The target is a predicted pPIWI-associating nuclease group 2 domain-containing protein from Rhodopseudomonas palustris, possibly just one domain of it: MTVTGAHQVPKLKPVEDRKLLRAIIDAVSEYDLASSPEWDQLDQLSTHTEFESIDANPDGIFEGPDNSFEAVGDVYVTLNYGDRRDSTAVSDAFPVQVAGTFDRQTGKVVVESVTIDTSSFYN

The starting binder is a nanobody (VHH): QVQLQESGGGLVQAGGSLRLSCAASGSISSFYLMTWYRQAPGKQREWVATMLILGSTAYASSVEGRFTLSRDNAKNTVYLQMNSLKPEDTAVYYCNLYQGATYYWGQGTQVTVSS

Structure prediction before any mutation:
């Protein structure tokens, strides 16, 4: 689907407040992806998928209206195949886009959605 | 892996328009961050505009209202429509793609705006 008009595409600007930037990076890195609904998309890629980390790219963090933010980053996993004596482990990474909100009074950042692109796995 | 090719630059009179293209080829995911930068001779590289993977856009204040990003997903191409061009927009315009924790750069396309 191509990008539609301005009503569906929020106007963003880079986050320049360093405290806010750090808070967003930390909130993304602390997001419990392994317990989230999004995890099923990664867990199905191997016999036992292990979560390693989810990291926002500092150059890909933007804020929008109503104290919203969007961030681009990557999720890192270990994909395991087989069991016990015949297992193979492969490290992999997938792009993510994260959206959420922040509260300027408390400094709290809430991650509200994570979208993962696993298309590279199926190439 | 990923190759970027900018096109659409050229010479235009002030007040004119140009559309730049950044076409990506190779191992392209549907999830990438595409950014336009520009650099005039003797000056630092300047951020121009960014399109996030879900279509959100951000613009430098110097170009907001005059430049517009759009994307054709079937062609893996992002466009920068540049209207109301000014001599100070003269620069080499570079596209940059961030995908898979890696940055990719095009070779750039020259935009020259004469008065």
């Amino acid at each position: 689907m191509t990008v539609t008009g301005a009503h569906q595409v929020p106007k963003l600007k880079p986050v320049e407040d360093r405290k806010l930037l750090r808070a967003i990076i930390d909130a993304v890195s602390e997001y419990d992806l392994a317990s989230s609904p999004e995890w099923d998309q990664l867990d199905q890629l191997s016999t036992h998928t292990e979560f390693e980390s989810i990291d926002a790219n500092p150059d890909g963090i933007f804020e929008g209206p109503d104290n919203s933010f969007e961030a681009v980053g990557d999720v890192y996993v270990t994909l395991n195949y087989g069991d016990r004596r015949d297992s193979t482990a492969v490290s992999d990474a997938f792009p993510v886009q994260v959206a959420g909100t922040f509260d300027r009074q408390t400094g709290k950042v809430v991650v509200e959605s994570v979208t993962i692109d696993t298309s590279s796995f199926y190439n | 892996q990923v190759q970027l090719q900018e096109s659409g630059g050229g010479l235009v009179q002030a007040g004119g328009s140009l559309r730049l293209s950044c076409a990506a080829s190779g191992s392209i995911s549907s999830f990438y961050l595409m950014t336009w930068y520009r650099q005039a001779p003797g000056k630092q590289r300047e951020w121009v505009a960014t399109m996030l993977i879900l279509g959100s856009t951000a613009y430098a204040s110097s170009v907001e209202g005059r430049f517009t990003l759009s994307r054709d997903n079937a062609k893996n191409t992002v466009y920068l429509q540049m209207n109301s061009l000014k001599p100070e927009d003269t620069a080499v315009y570079y596209c940059n793609l961030y995908q898979g924790a890696t940055y990719y750069w095009g070779q750039g396309t020259q935009v020259t705006v004469s008065s």

The site is built mostly from strands and loops. The target's strands contribute residues such as Phe62, Glu70, Val72, Asp74, Pro95 to Gln97, Thr115 and Asp117. Its loops add Met1, Val9 to Pro14, Asn57, Asp59 and Gly60, and a helix adds Ser119.

Every structure and binding outcome here is computed, not measured. Residues are numbered sequentially along each chain, not by an antibody scheme. Each mutant is compared with the current lead, the best design so far. At first this is the starting nanobody, which cannot be placed reliably on the target.

We begin with T57Y, in CDR2, where the binder's threonine has no established contacts. The prediction flags this mutant as a looser binder than the current lead. Its position on the target is uncertain too, so contacts cannot explain the decline. Thr57 stays.

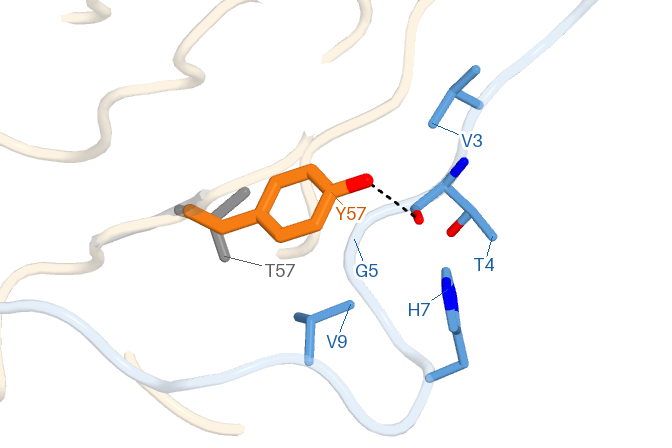
T57Y with target Val3, Thr4, Gly5, His7 and Val9; in the close-ups the old side chain is gray, the new one orange and target residues blue. In every panel, a dashed line is a polar contact in that particular model; a bond that most other predictions lack is treated as absent in the text.

A101Y puts a large aromatic ring in CDR3, replacing an alanine with no known partner. The predicted effect is a looser hold on the target. No dependable binding arrangement emerges to say why, and the alanine is kept.

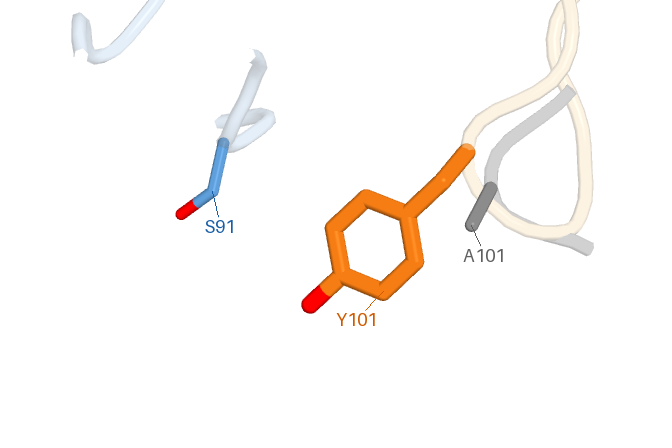
A101Y with target Ser91, the old binder laid onto the new pose.

I53K introduces a positive charge in CDR2, at an isoleucine whose contacts are so far undefined. In the model, this appears to leave binding about the same. The new lysine forms a salt bridge with target Asp117, but the pairing brings no net gain, perhaps because ordering and desolvating a lysine has its own cost. The change is not adopted.

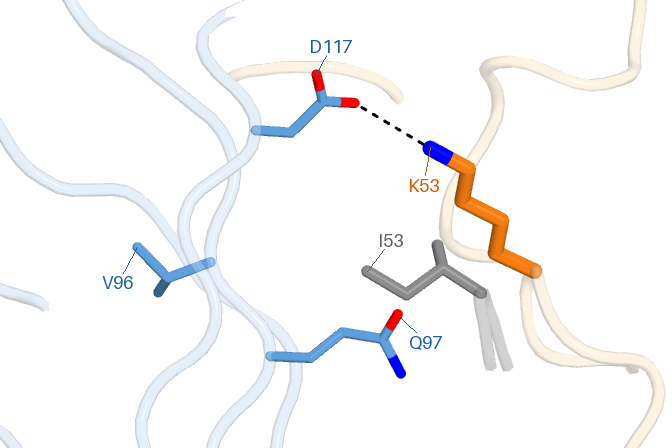
I53K with target Val96, Gln97 and Asp117.

Y98F removes the hydroxyl from a CDR3 tyrosine to which we cannot yet assign contacts. This mutant is predicted to bind more loosely than the current lead. Phenylalanine's side chain cannot hydrogen bond, which may matter, but the complex is too uncertain to show it. Tyr98 remains.

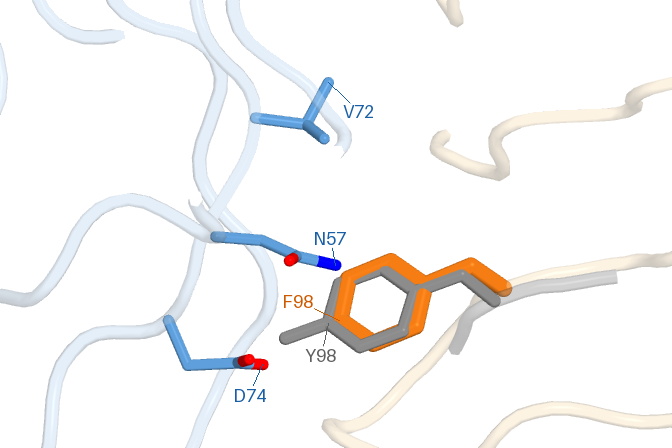
Y98F with target Asn57, Val72 and Asp74.

F31Y does the opposite in CDR1, adding a hydroxyl to a ring whose partners are likewise unsettled. The computed hold on the target is looser. Again there is no trustworthy interface to interpret, and the lead keeps Phe31.

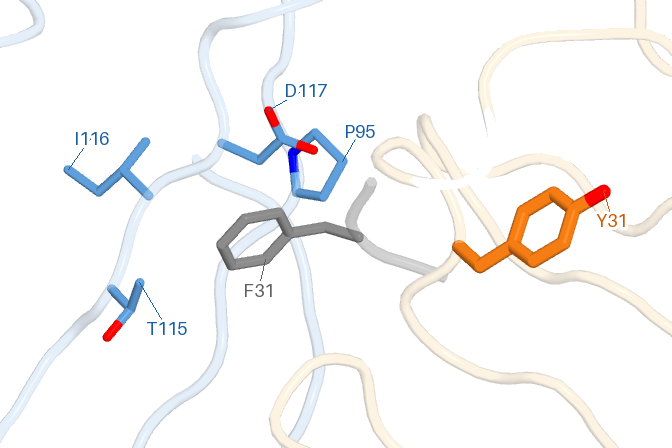
F31Y with target Pro95, Thr115, Ile116 and Asp117.

L33M exchanges a branched CDR1 side chain, with no defined contacts, for an unbranched one of similar size. The change is predicted to enhance binding greatly. The nanobody now takes up a well-defined position, with Met33 lying against target Gly60 and Val72. Glycine leaves the target's backbone exposed, and a flexible methionine can plausibly settle over that spot in a way leucine cannot. This mutant becomes the current lead.

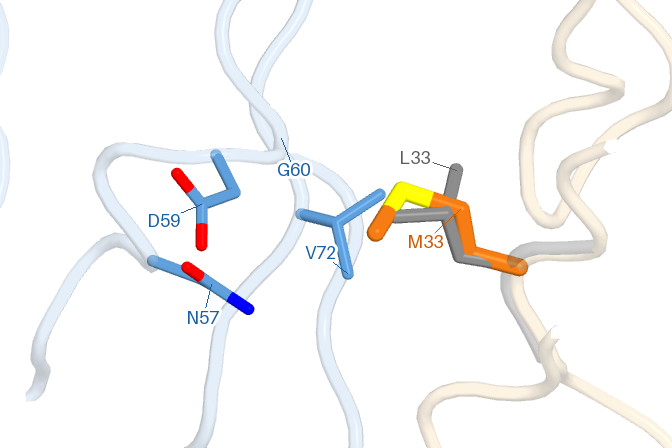
L33M with target Asn57, Asp59, Gly60 and Val72.

L54Y alters a CDR2 leucine that rests against target Gln97 and Thr115 and hydrogen bonds to Gln97 through its backbone. The prediction flags the mutant as looser than the lead. Tyrosine touches both residues and gains a hydrogen bond to Thr115, but the backbone bond is lost. The larger ring may push the loop out of position, so leucine is retained.

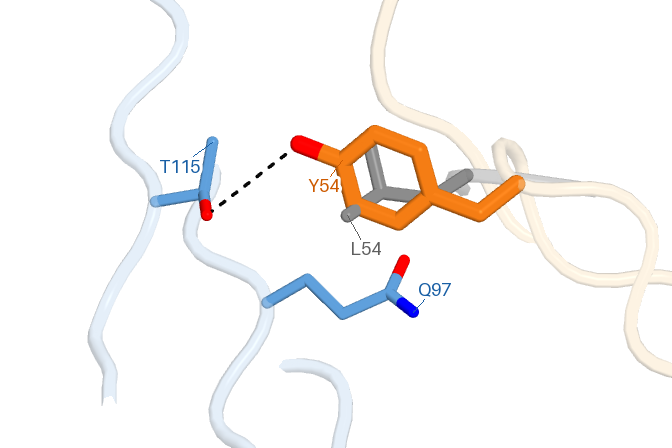
L54Y with target Gln97 and Thr115.

L52K changes a CDR2 leucine in contact with target Phe62 and Glu70. The predicted hold is much looser, and the binder no longer has a reliable placement. A lysine near a glutamate looks attractive on paper, but the likely cost is losing nonpolar cover over Phe62 and burying a charge in its place. Leu52 stays.

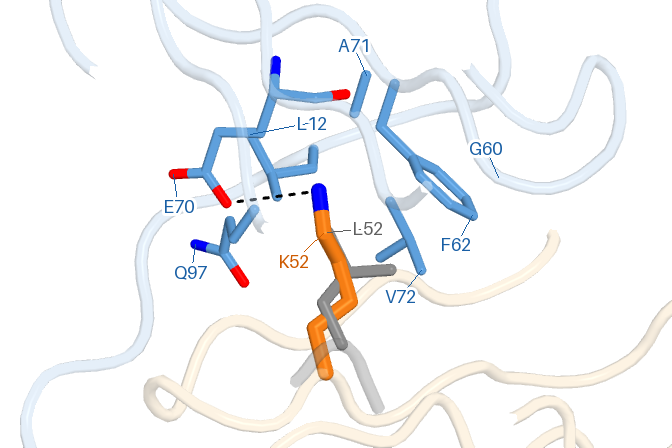
L52K with target Leu12, Gly60, Phe62, Glu70, Ala71, Val72 and Gln97.

A58Y enlarges a CDR2 alanine that sits against target Leu12 and Phe62. As modeled, this impairs binding. Tyrosine keeps both neighbors and reaches target Glu70, making a hydrogen bond, while binder Phe31 loses touch with target Thr115. Accommodating the ring seems to shift the binder, so that a local gain is paid for elsewhere. The change is dropped.

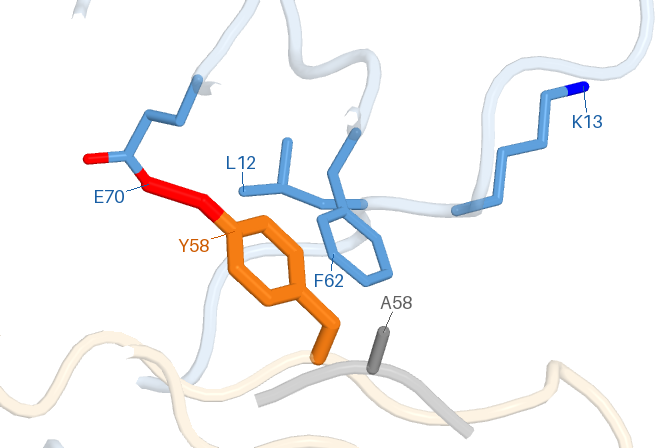
A58Y with target Leu12, Lys13, Phe62 and Glu70.

M33T shortens the methionine that covers target Gly60 and Val72. This mutant is expected to bind far more loosely than the lead, and its docking becomes uncertain. Threonine is short, polar and branched close to the backbone, so it presumably cannot reach across the same patch. Met33 is kept.

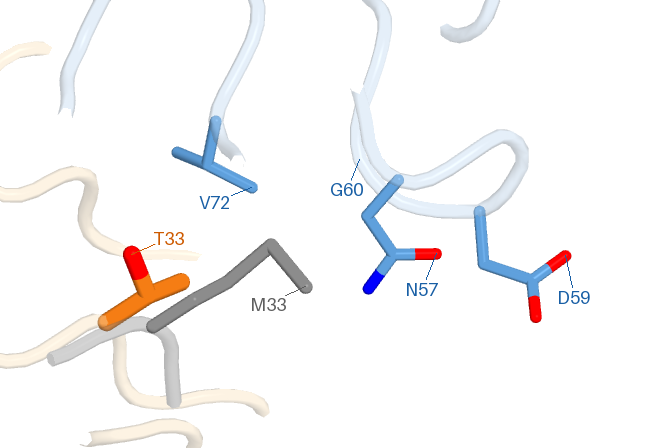
M33T with target Asn57, Asp59, Gly60 and Val72.

Y98D revisits the CDR3 tyrosine, which in the current lead contacts target Asn57 and Val72 and hydrogen bonds to Asp74. The expected effect is a looser hold. Aspartate makes only a hydrogen bond to Asn57. Binder Leu52 gains contact with target Gln97, but CDR1 suffers: Ser29 loses its hydrogen bond to target Asp117, and Phe31 leaves Thr115 and Asp117. Taken with Y98F, this suggests that both ring and hydroxyl are useful, and a negative charge near target Asp74 may also be repelled. Tyrosine stays.

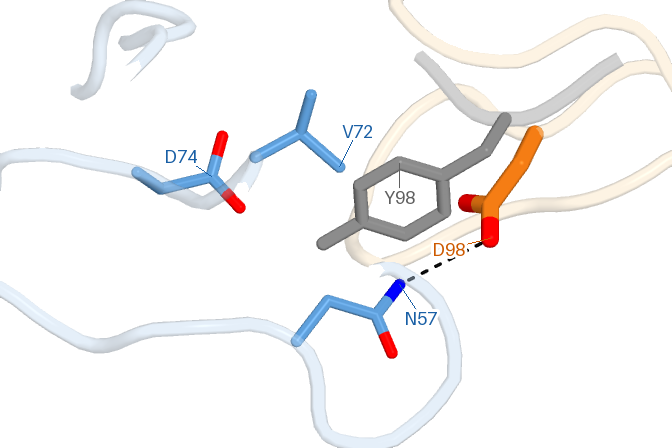
Y98D with target Asn57, Val72 and Asp74.

L54I moves the branch point of the leucine beside target Gln97 and Thr115. Modeled binding appears essentially unaffected. Isoleucine preserves both contacts and the backbone hydrogen bond to Gln97 that tyrosine lost, so either medium-sized aliphatic residue seems to fit. With nothing gained, the lead keeps leucine.

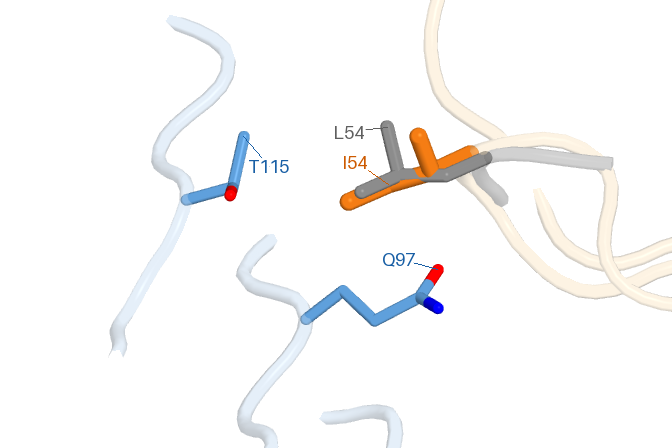
L54I with target Gln97 and Thr115.

Y103L replaces a CDR3 tyrosine that hydrogen bonds to target Asn57 and Asp59 and also leans on Asp59. The prediction flags the mutant as much looser than the lead, with no dependable orientation on the target. Leucine's side chain offers these polar residues no hydrogen bonds, which is the likely problem. Tyr103 remains.

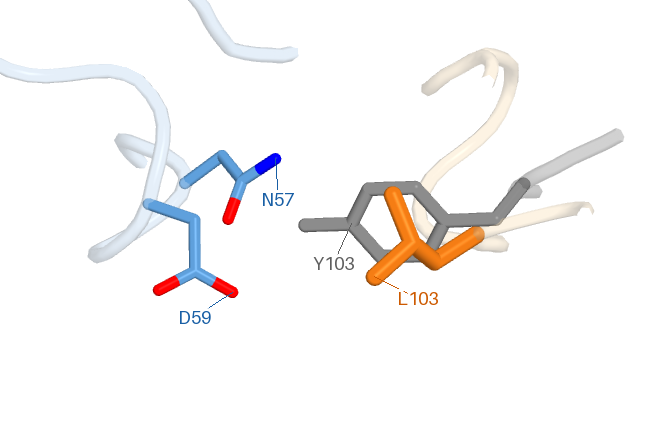
Y103L with target Asn57 and Asp59.

T50M lengthens a CDR2 threonine that touches target Phe62. The computed hold is far looser, and the complex becomes ill defined. Methionine often suits an aromatic neighbor, but here there may be no room for it. The threonine is retained.

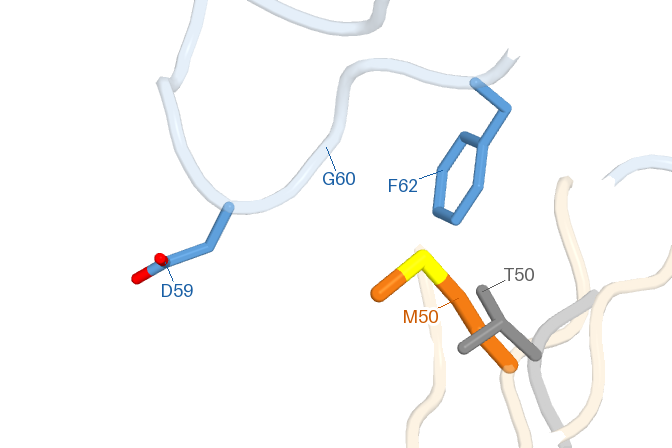
T50M with target Asp59, Gly60 and Phe62.

A58T makes a modest addition to the alanine against target Leu12 and Phe62. The change is predicted to impair binding severely, leaving no reliable placement. Threonine fares worse than the much larger tyrosine, so size alone is not the explanation. Both may crowd a snug spot, with threonine's branch and hydroxyl especially awkward so near the backbone. Ala58 stays.

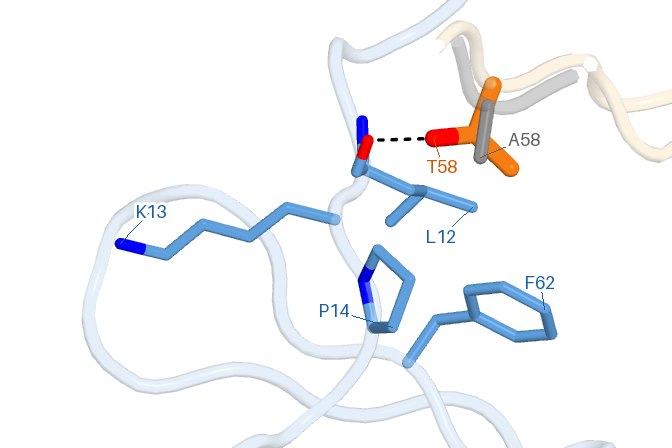
A58T with target Leu12, Lys13, Pro14 and Phe62.

S29A removes the hydroxyl from a CDR1 serine that hydrogen bonds to target Asp117. This mutant is predicted to bind more tightly than the lead. Alanine only grazes target Asp117 and Ser119, so the contacts do not explain the gain. Possibly the serine's bond was worth little in competition with water. The current lead now carries L33M and S29A.

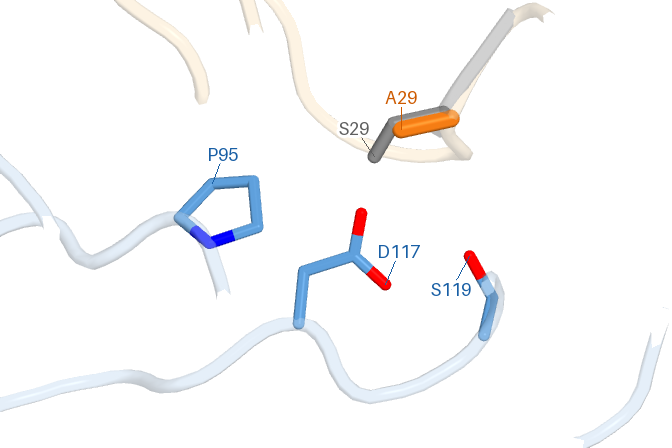
S29A with target Pro95, Asp117 and Ser119.

M33L restores the original leucine in this new background, replacing the methionine over target Gly60 and Val72. The predicted hold is much looser, and the defined binding arrangement disappears. Since leucine is also hydrophobic, and both branched residues do poorly here, methionine's reach and flexibility appear to be what count. Met33 is kept.

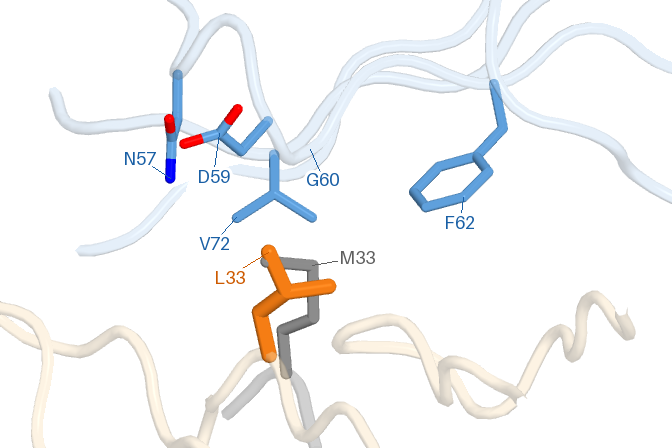
M33L with target Asn57, Asp59, Gly60, Phe62 and Val72.

I53P changes the CDR2 isoleucine, which now contacts target Val72 and Gln97 and makes a backbone hydrogen bond to Gln97. In the model, this appears to enhance binding greatly. Proline itself retains only the Val72 contact, while binder Phe31 and Leu52 both come up against target Gln97. Hydrogen bonds from binder Ser30 to target Ser119, and from the Phe31 backbone to target Asp117, are lost. Proline restricts the backbone, so it may hold CDR2 in a suitable shape and let its neighbors close in. The change is carried forward.

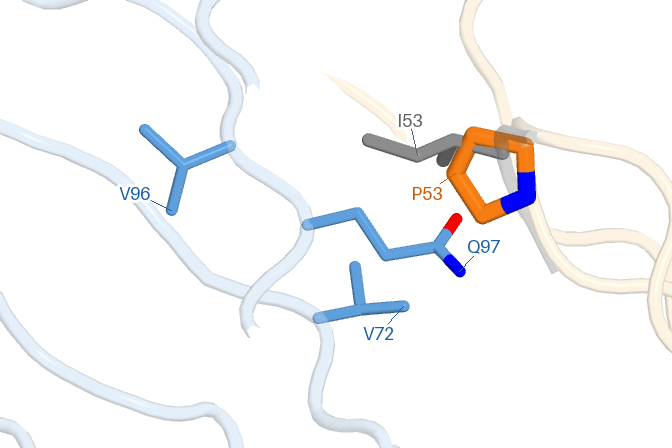
I53P with target Val72, Val96 and Gln97.

The best design overall combines S29A, L33M and I53P. It has a confidently modeled interface and is predicted to bind far better than the start: QVQLQESGGGLVQAGGSLRLSCAASGSIASFYMMTWYRQAPGKQREWVATMLPLGSTAYASSVEGRFTLSRDNAKNTVYLQMNSLKPEDTAVYYCNLYQGATYYWGQGTQVTVSS

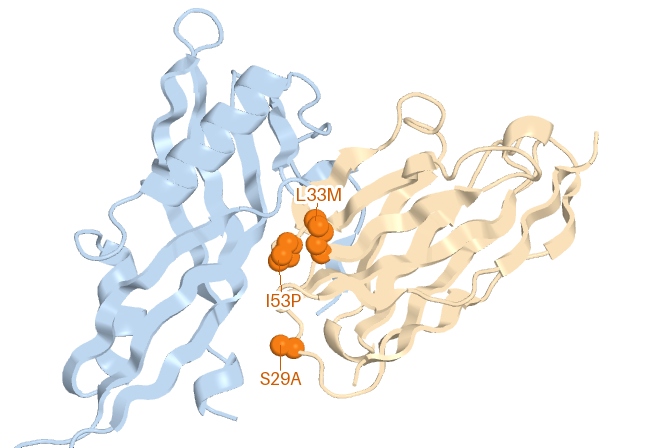
The whole final complex, with the target pale blue, the binder pale orange and the side chains that differ from the start as orange spheres.

What does this target want? The predictions favor closely fitted, mostly nonpolar side chains over its strands. Target Gly60 and Val72 are best served by methionine at binder position 33, with proline at 53 also meeting Val72. Around target Phe62, they favor a small threonine at 50, leucine at 52 and alanine at 58. Binder Phe31 spans target Pro95 to Gln97, Thr115 and Asp117, and alanine is preferred to serine at nearby position 29. Position 54 takes leucine or isoleucine, preserving the backbone bond to target Gln97.

At the polar patch of target Asn57, Asp59 and Asp74, the predictions favor tyrosines at binder positions 98 and 103. Other modeled contacts surround this core. Binder Ser56 hydrogen bonds to target Glu70, and the Thr57 backbone pairs with that of target Leu12. From the framework, Trp47 meets target Pro14, Glu64 forms a salt bridge with target Lys11, and Arg71 and Asn73 make backbone bonds to target Val3 and Met1. Of these positions, only 57 was varied.

The predictions argue against leucine or threonine at 33, extra bulk at 50 or 58, lysine at 52, tyrosine at 31, 54, 57 or 101, and replacing either Tyr98 or Tyr103 with residues that lack the ring or its hydroxyl. They also caution against judging a change by one new polar bond: added hydrogen bonds and a salt bridge bring no predicted benefit here, while two of the changes kept give up a hydrogen bond.